# Design review: an antibody Fv against UPF0235 protein AKJ09_03430

An aspartate in a short loop between helices was the most distinctive residue of this site on AKJ09_03430, a UPF0235 protein from Myxococcota. Nearby, another helix displayed a leucine among charged side chains. All structures and effects on binding described here were computed, with each outcome reflecting a prediction model's assessment of the interface rather than a measurement.

Target sequence: MKLVEKDGAVRIEVHAKPRAKKSRIVGIRGDAVEVSLAAPPVDGAANEELVRTLAKVLDVAKRQIQFVRGEGSRTKLLSVTGLSADEIALKLTRATES

Starting design: VH: EVQLQESGAELMKPGASVKISCKATGYIFSHSRFEWIKQRPGHSLEWIGEISLDGDIIYYNEKVKGKVTFTADASSNTAYMQLSSLTSEDSAVYYCARLAGSKSYWGQGTTLTVSS VL: DIELTQSPATLSVTPGDSVSLSCRASQSVMYGVHWYQQKSHESPRLLIKYTSTSMSGIPSRFSGSGSGTDFTLSINSVETEDFGVYFCQQVYKIPYTFGGGTKLDIK

In silico complex, binder last:
């Protein structure tokens, strides 16, 4: 998992998997975080569910999560404000364990 | 800012149950996470567990399983901790806290006294 | 459970002294430790997260360091408001255990 600090935020590469039964952090594959989403694969619905899922796992408001690139792609770059890279890594890793 | 107001002090008999509340005001969202921490007089802090206001995330210290139950009400921004089968070992100050982000916020503490 | 051993149990100092408080974990802790201050009859206050990340509004005289099993809270030029008890906490594995505390007393 590669977490990049830039412009007062931490950037996270995410691989989105829509049409799942449950929204959750599935695992970490190389530099990216895999996220399953209980949402249809239309970009607006899946993107909204991704932000909701990450906000819950990271314990941040949804507005602290912004798209940098890839809104229309399964490979997305997101930015998170208000947490350090260490806190983000801990929370994402904890979420993969259950 | 966030403020946490706990319920008032409790004097209880052994074997009883008690429910402690923690009401949050200020900047709070429906999935906000809160910690519960115990401190017996003259002792260190003990992590009891955590709960989100929407109830979706709950973790307990294994040592309190069967004694402690967390609930929450997102509509009132209130977290609850129920302690059952009280013994003198449960006499302590109980804090709720919100520790996410760049500042920590703490309730004033709820003193529970279990007298035999 | 991961045990945290804090030393010394009590540290008596004069305001202006610089001090170091030790926290040792029973096993390596990946994200280090948090440090808390508790003054008499008050709720605890989180000073430092993840070994060395200062919380907002914490005076710069407080700093943390360490890795693996050995962690240190440093207070450069202790002020009268700093007297109280200091706790470390690990957040690597549930339950997130605390150390026994170090009491910082006026000499």

Numbering is sequential along each chain, not by an antibody scheme, and binder residues are marked VH or VL. At the start, VH covered the target from Ala55 to Arg63, including the loop aspartate, Asp59. VL lay against the target helix carrying Asp86, Glu87, Leu90 and Arg94.

## VL along the Leu90 helix

Trial 1 changed VL Tyr96 to Pro in CDR-L3, where the tyrosine had only grazed target Arg94. The modelled interaction got stronger, and the variant became the working design. Proline made no lasting target contact, so the contacts did not explain the gain, though it may have stiffened the loop.

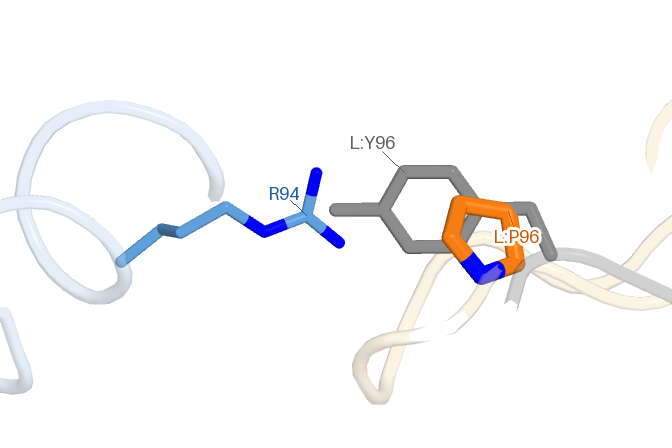
VL Tyr96 to Pro near target Arg94, with the old side chain gray, the new one orange and the target blue. In every panel, a dashed line is a polar contact in that particular model; the text goes by what most predictions agree on, which may be fewer bonds.

Trial 2 changed VL Tyr50 to Lys in CDR-L2, replacing a ring that lay against target Asp86, Glu87 and Leu90. The calculation strongly disfavored it. Lysine formed a salt bridge with Asp86 but left Glu87 and Leu90, and VL Tyr31 lost target Ala89. The charge pair apparently could not repay the lost packing.

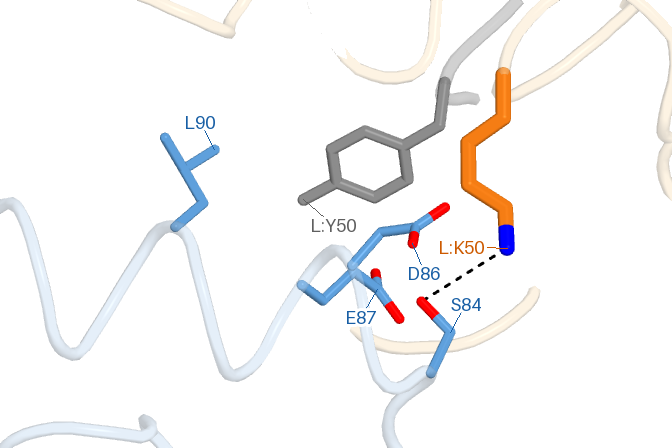
VL Tyr50 to Lys, with target Ser84, Asp86, Glu87 and Leu90.

Trial 3 removed the same ring by changing VL Tyr50 to Pro. The modelled interaction got weaker, and tyrosine stayed. Proline had no persistent contact with the target, probably being too short to cover this patch.

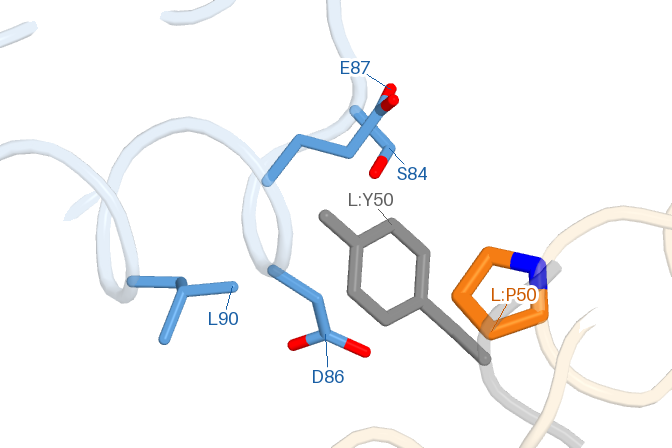
VL Tyr50 to Pro, with target Ser84, Asp86, Glu87 and Leu90.

## VH around the Asp59 loop

Trial 4 combined VH Tyr59 to Phe in CDR-H2 with VH Arg98 to Gly in CDR-H3. The tyrosine had brushed target Ser98, while the arginine had formed a salt bridge with target Asp59. The pair was strongly disfavored by the calculation and dropped. Phenylalanine rested on Ser98 and VH His31 gained packing against Asp59, but glycine offered no contact. The missing salt bridge was the likeliest cause, although neither substitution was tested alone.

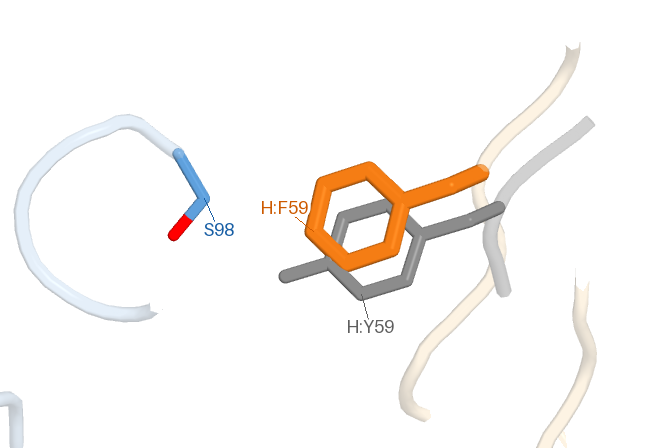
VH Tyr59 to Phe beside target Ser98.

Trial 5 changed VH Ser30 to Thr and VH His31 to Ser in CDR-H1. VH Ser30 had no regular partner, whereas the histidine had hydrogen-bonded to the backbone of target Ala55 and Val60 and packed against Ala55 and Lys56. The modelled interaction became much weaker. Threonine found no partner either, and the new serine only skimmed Asp59, suggesting that it could not span the gap histidine had filled.

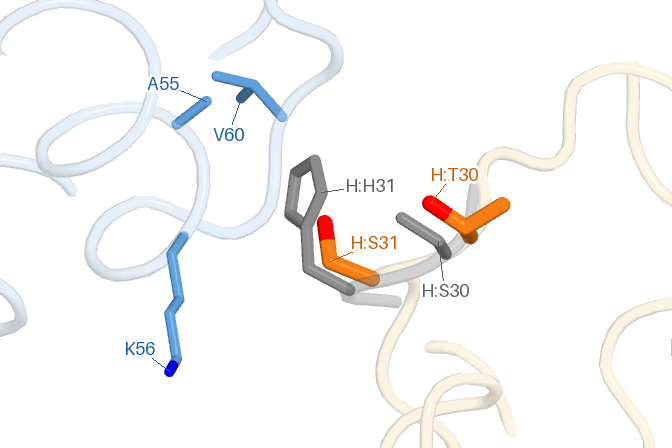
VH Ser30 to Thr and VH His31 to Ser, with target Ala55, Lys56 and Val60.

## The Lys56 and Leu90 surfaces

Trial 6 paired VH Ile57 to Tyr in CDR-H2 with VL Val91 to Asp in CDR-L3. The isoleucine had touched target Lys56, and the valine had packed against Leu90 while its backbone hydrogen-bonded to Arg94. The calculation disfavored this variant by a wide margin. Its placement was too uncertain to assign contacts. A charge beside leucine or crowding by the larger ring could have been responsible.

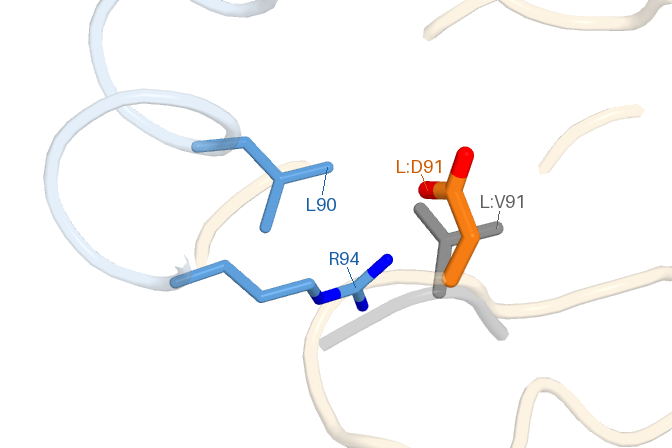
VL Val91 to Asp, overlaid on the earlier design's pose, with target Leu90 and Arg94.

Trial 7 changed VL Tyr31 to Leu in CDR-L1 and VL Val91 to Ile. The tyrosine had covered target Asp86 and Ala89 and shared Leu90 with the valine. The modelled interaction weakened, and neither was kept. Isoleucine preserved the valine's contacts, but leucine reached only Leu90, so reduced coverage of the helix was a plausible cause.

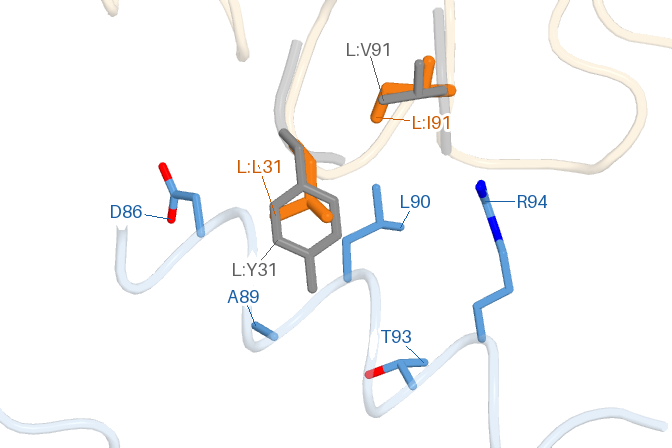
VL Tyr31 to Leu and VL Val91 to Ile, with target Asp86, Ala89, Leu90, Thr93 and Arg94.

## CDR-H3 and CDR-L2 at Glu87

Trial 8 changed VH Ala100 to Thr and VL Tyr50 to Phe. The alanine had made no stable contact, and the tyrosine had still covered target Asp86, Glu87 and Leu90. The calculation favored the pair, and both entered the working design.

Phenylalanine retained the ring's contacts, while threonine packed against target Asp59 and hydrogen-bonded to Glu87 and Lys91. Further hydrogen bonds joined VH Tyr27 to target Gln64, the VH Gly101 backbone to Glu87, and VL Tyr31 to Thr93. Threonine's reach across the site may have driven the gain, but its contribution was not isolated.

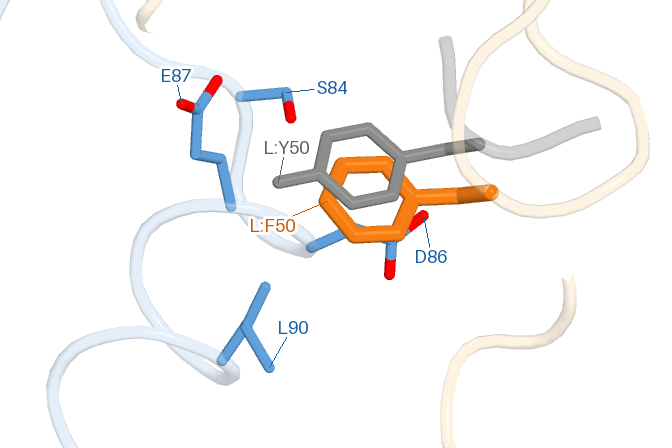
VL Tyr50 to Phe, with target Ser84, Asp86, Glu87 and Leu90.

Trial 9 changed VL Phe50 to Glu over that same patch. The modelled interaction got much weaker. Glutamate hydrogen-bonded to target Ser84 but sat close to Asp86 and Glu87, which probably repelled it. Contacts also shifted across VH, where new packing on target Lys56 and Ser98 came with lost hydrogen bonds, including that from VH Thr100 to Lys91.

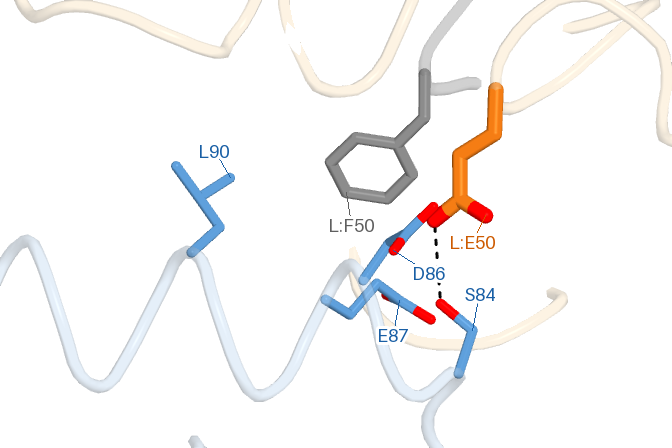
VL Phe50 to Glu, with target Ser84, Asp86, Glu87 and Leu90.

## The Asp59 loop and the rim

Trial 10 combined VH Phe29 to Tyr, VH Tyr59 to Trp and VL Met30 to Glu. The CDR-H1 phenylalanine had lain across target Asp59, Val60 and Ala61, while the others had no consistent contact. A stronger modelled interaction made this the working design.

Tyrosine kept the packing and added hydrogen bonds to Asp59 and the backbone of Asp59 and Val60. Tryptophan reached target Arg94 and Ser98, and the CDR-L1 glutamate stayed unengaged. Elsewhere, VH Thr100 packed against target Lys91, VH Arg33 came near that like charge, and the bonds to Gln64 and Thr93 disappeared. Either new ring could have supplied the benefit.

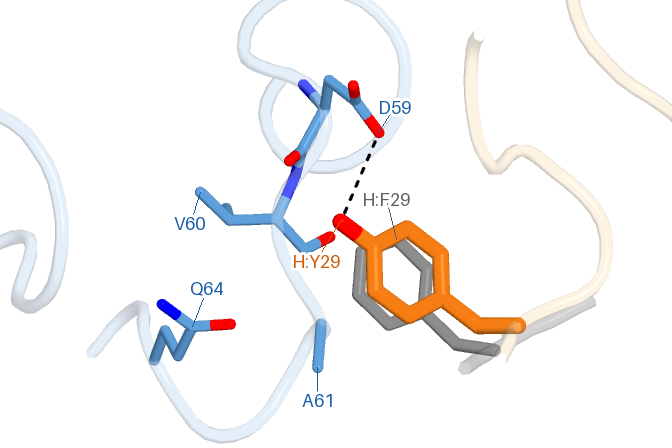
VH Phe29 to Tyr, with target Asp59, Val60, Ala61 and Gln64.

Trial 11 changed VH Tyr29 to His, replacing the ring that had just bonded to the target loop. The modelled interaction was essentially unchanged, and tyrosine stayed. Histidine kept the packing and the bond to the Asp59 side chain, and VL Tyr31 regained Thr93. The lost backbone bonds therefore seemed dispensable or offset.

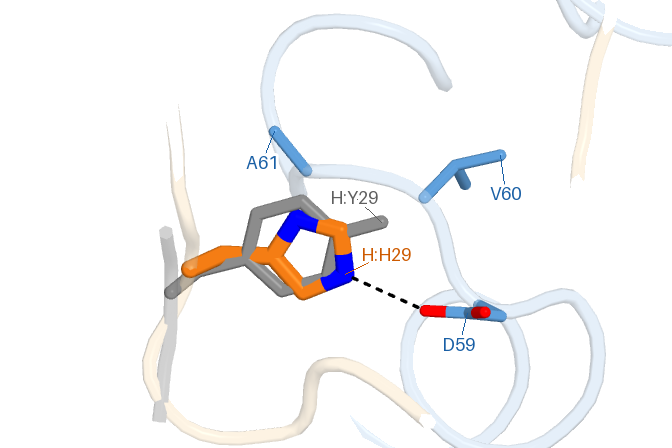
VH Tyr29 to His, with target Asp59, Val60 and Ala61.

Trial 12 changed VH Ser102 to Gly in CDR-H3, where serine had lightly touched target Gly82. The calculation disfavored the substitution. Glycine made no lasting contact, and VH Thr100 lost the packing and hydrogen bond it by then had with Asp59. Added flexibility may have unsettled CDR-H3.

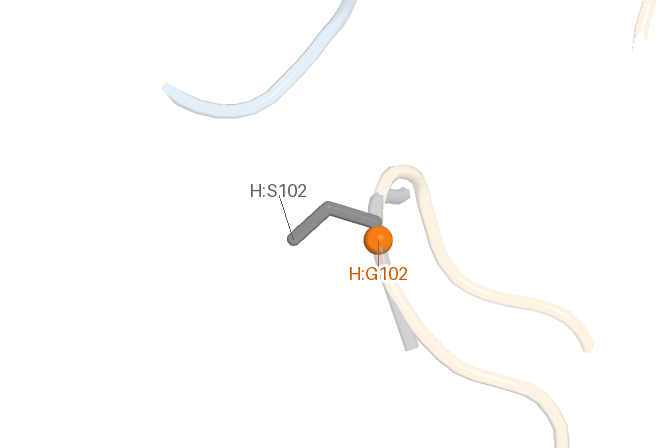
VH Ser102 to Gly, with no target residue near enough to draw.

## Contacts across VH and VL

Trial 13 changed VL Phe50 to His, exchanging the ring over target Asp86, Glu87 and Leu90. The modelled interaction got weaker. Histidine touched only Asp86, and VH Thr100 again lost Asp59. A smaller, more polar ring apparently suited Leu90 less well.

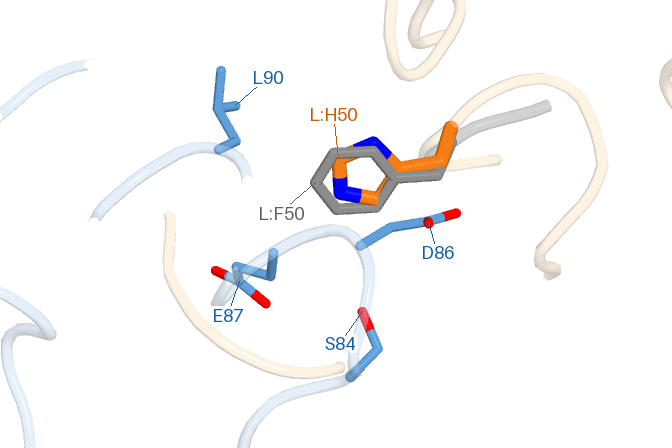
VL Phe50 to His, with target Ser84, Asp86, Glu87 and Leu90.

Trial 14 combined VH His31 to Gln, VH Ser32 to Arg and VH Leu99 to His. The original histidine had engaged target Ala55, Lys56 and Val60, while serine had grazed Asp59 and leucine Glu87. The calculation strongly disfavored the set. Glutamine only brushed Lys56 and Asp59, arginine hardly met Asp59, and the new histidine found no partner. Hydrogen bonds from VH Tyr27 to Arg63 and VH Tyr29 to Asp59 also went. As in trial 5, removing VH His31 was a likely but unisolated cause.

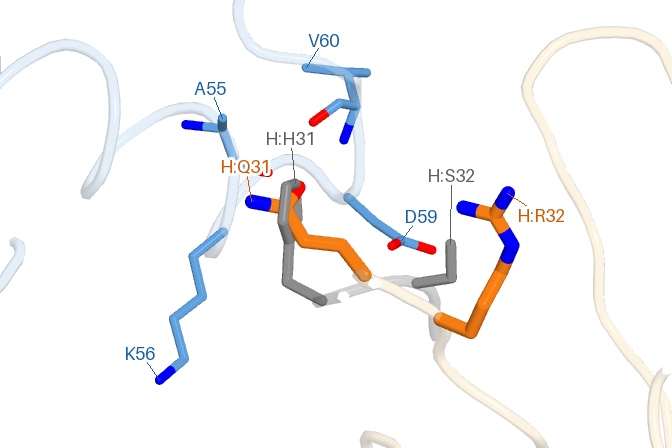
VH His31 to Gln and VH Ser32 to Arg, with target Ala55, Lys56, Asp59 and Val60.

Trial 15 changed VL Ile94 to Val in CDR-L3, shortening a side chain that rested on target Arg94. The calculation showed little difference, and isoleucine was retained. Valine made the same contact, so the extra carbon seemed unimportant.

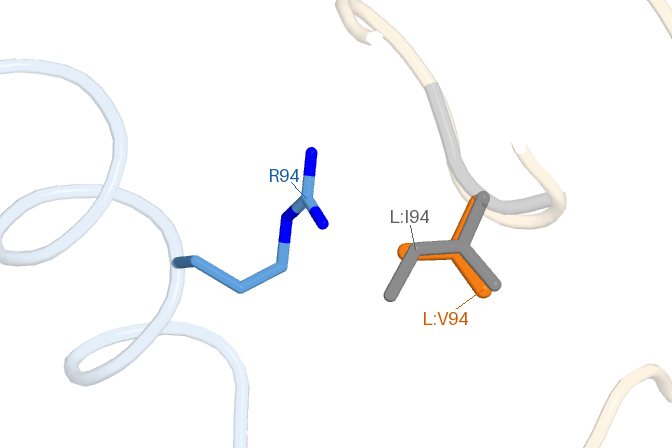
VL Ile94 to Val beside target Arg94.

## The whole interface

The best design came from trial 10, and its modelled interaction was much stronger than at the start. It carried VH Phe29 to Tyr, Tyr59 to Trp and Ala100 to Thr, with VL Met30 to Glu, Tyr50 to Phe and Tyr96 to Pro.

Final design: VH: EVQLQESGAELMKPGASVKISCKATGYIYSHSRFEWIKQRPGHSLEWIGEISLDGDIIWYNEKVKGKVTFTADASSNTAYMQLSSLTSEDSAVYYCARLTGSKSYWGQGTTLTVSS VL: DIELTQSPATLSVTPGDSVSLSCRASQSVEYGVHWYQQKSHESPRLLIKFTSTSMSGIPSRFSGSGSGTDFTLSINSVETEDFGVYFCQQVYKIPPTFGGGTKLDIK

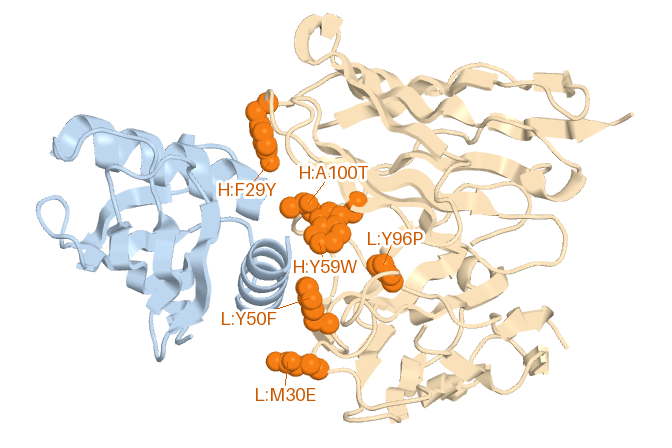
The final complex, with the target pale blue, the binder pale orange and side chains that differ from the start as orange spheres.

Around target Asp59, the predictions favored a hydrogen-bonding ring at VH position 29, together with VH His31 against the target backbone, the positive charge of VH Arg98 and the small, polar VH Thr100. Most of that evidence came from combined substitutions. VH Tyr27 on Arg63, VH Arg33 on the loop, VH Asp54 and Asp56 on Lys56, and VL Lys49 on Glu87 also formed the interface but were never varied.

Along the Leu90 helix, the favored designs had phenylalanine or tyrosine at VL position 50, the broad ring of VL Tyr31 and the nonpolar VL Val91. Near Arg94 they had VH Trp59 and either isoleucine or valine at VL position 94. VL Pro96 and VH Ser102 were preferred despite little direct contact. The predictions argued against charged residues, proline or histidine at VL position 50, glycine at VH position 102, and combinations that removed VH His31 or VH Arg98 or placed an acid beside Leu90.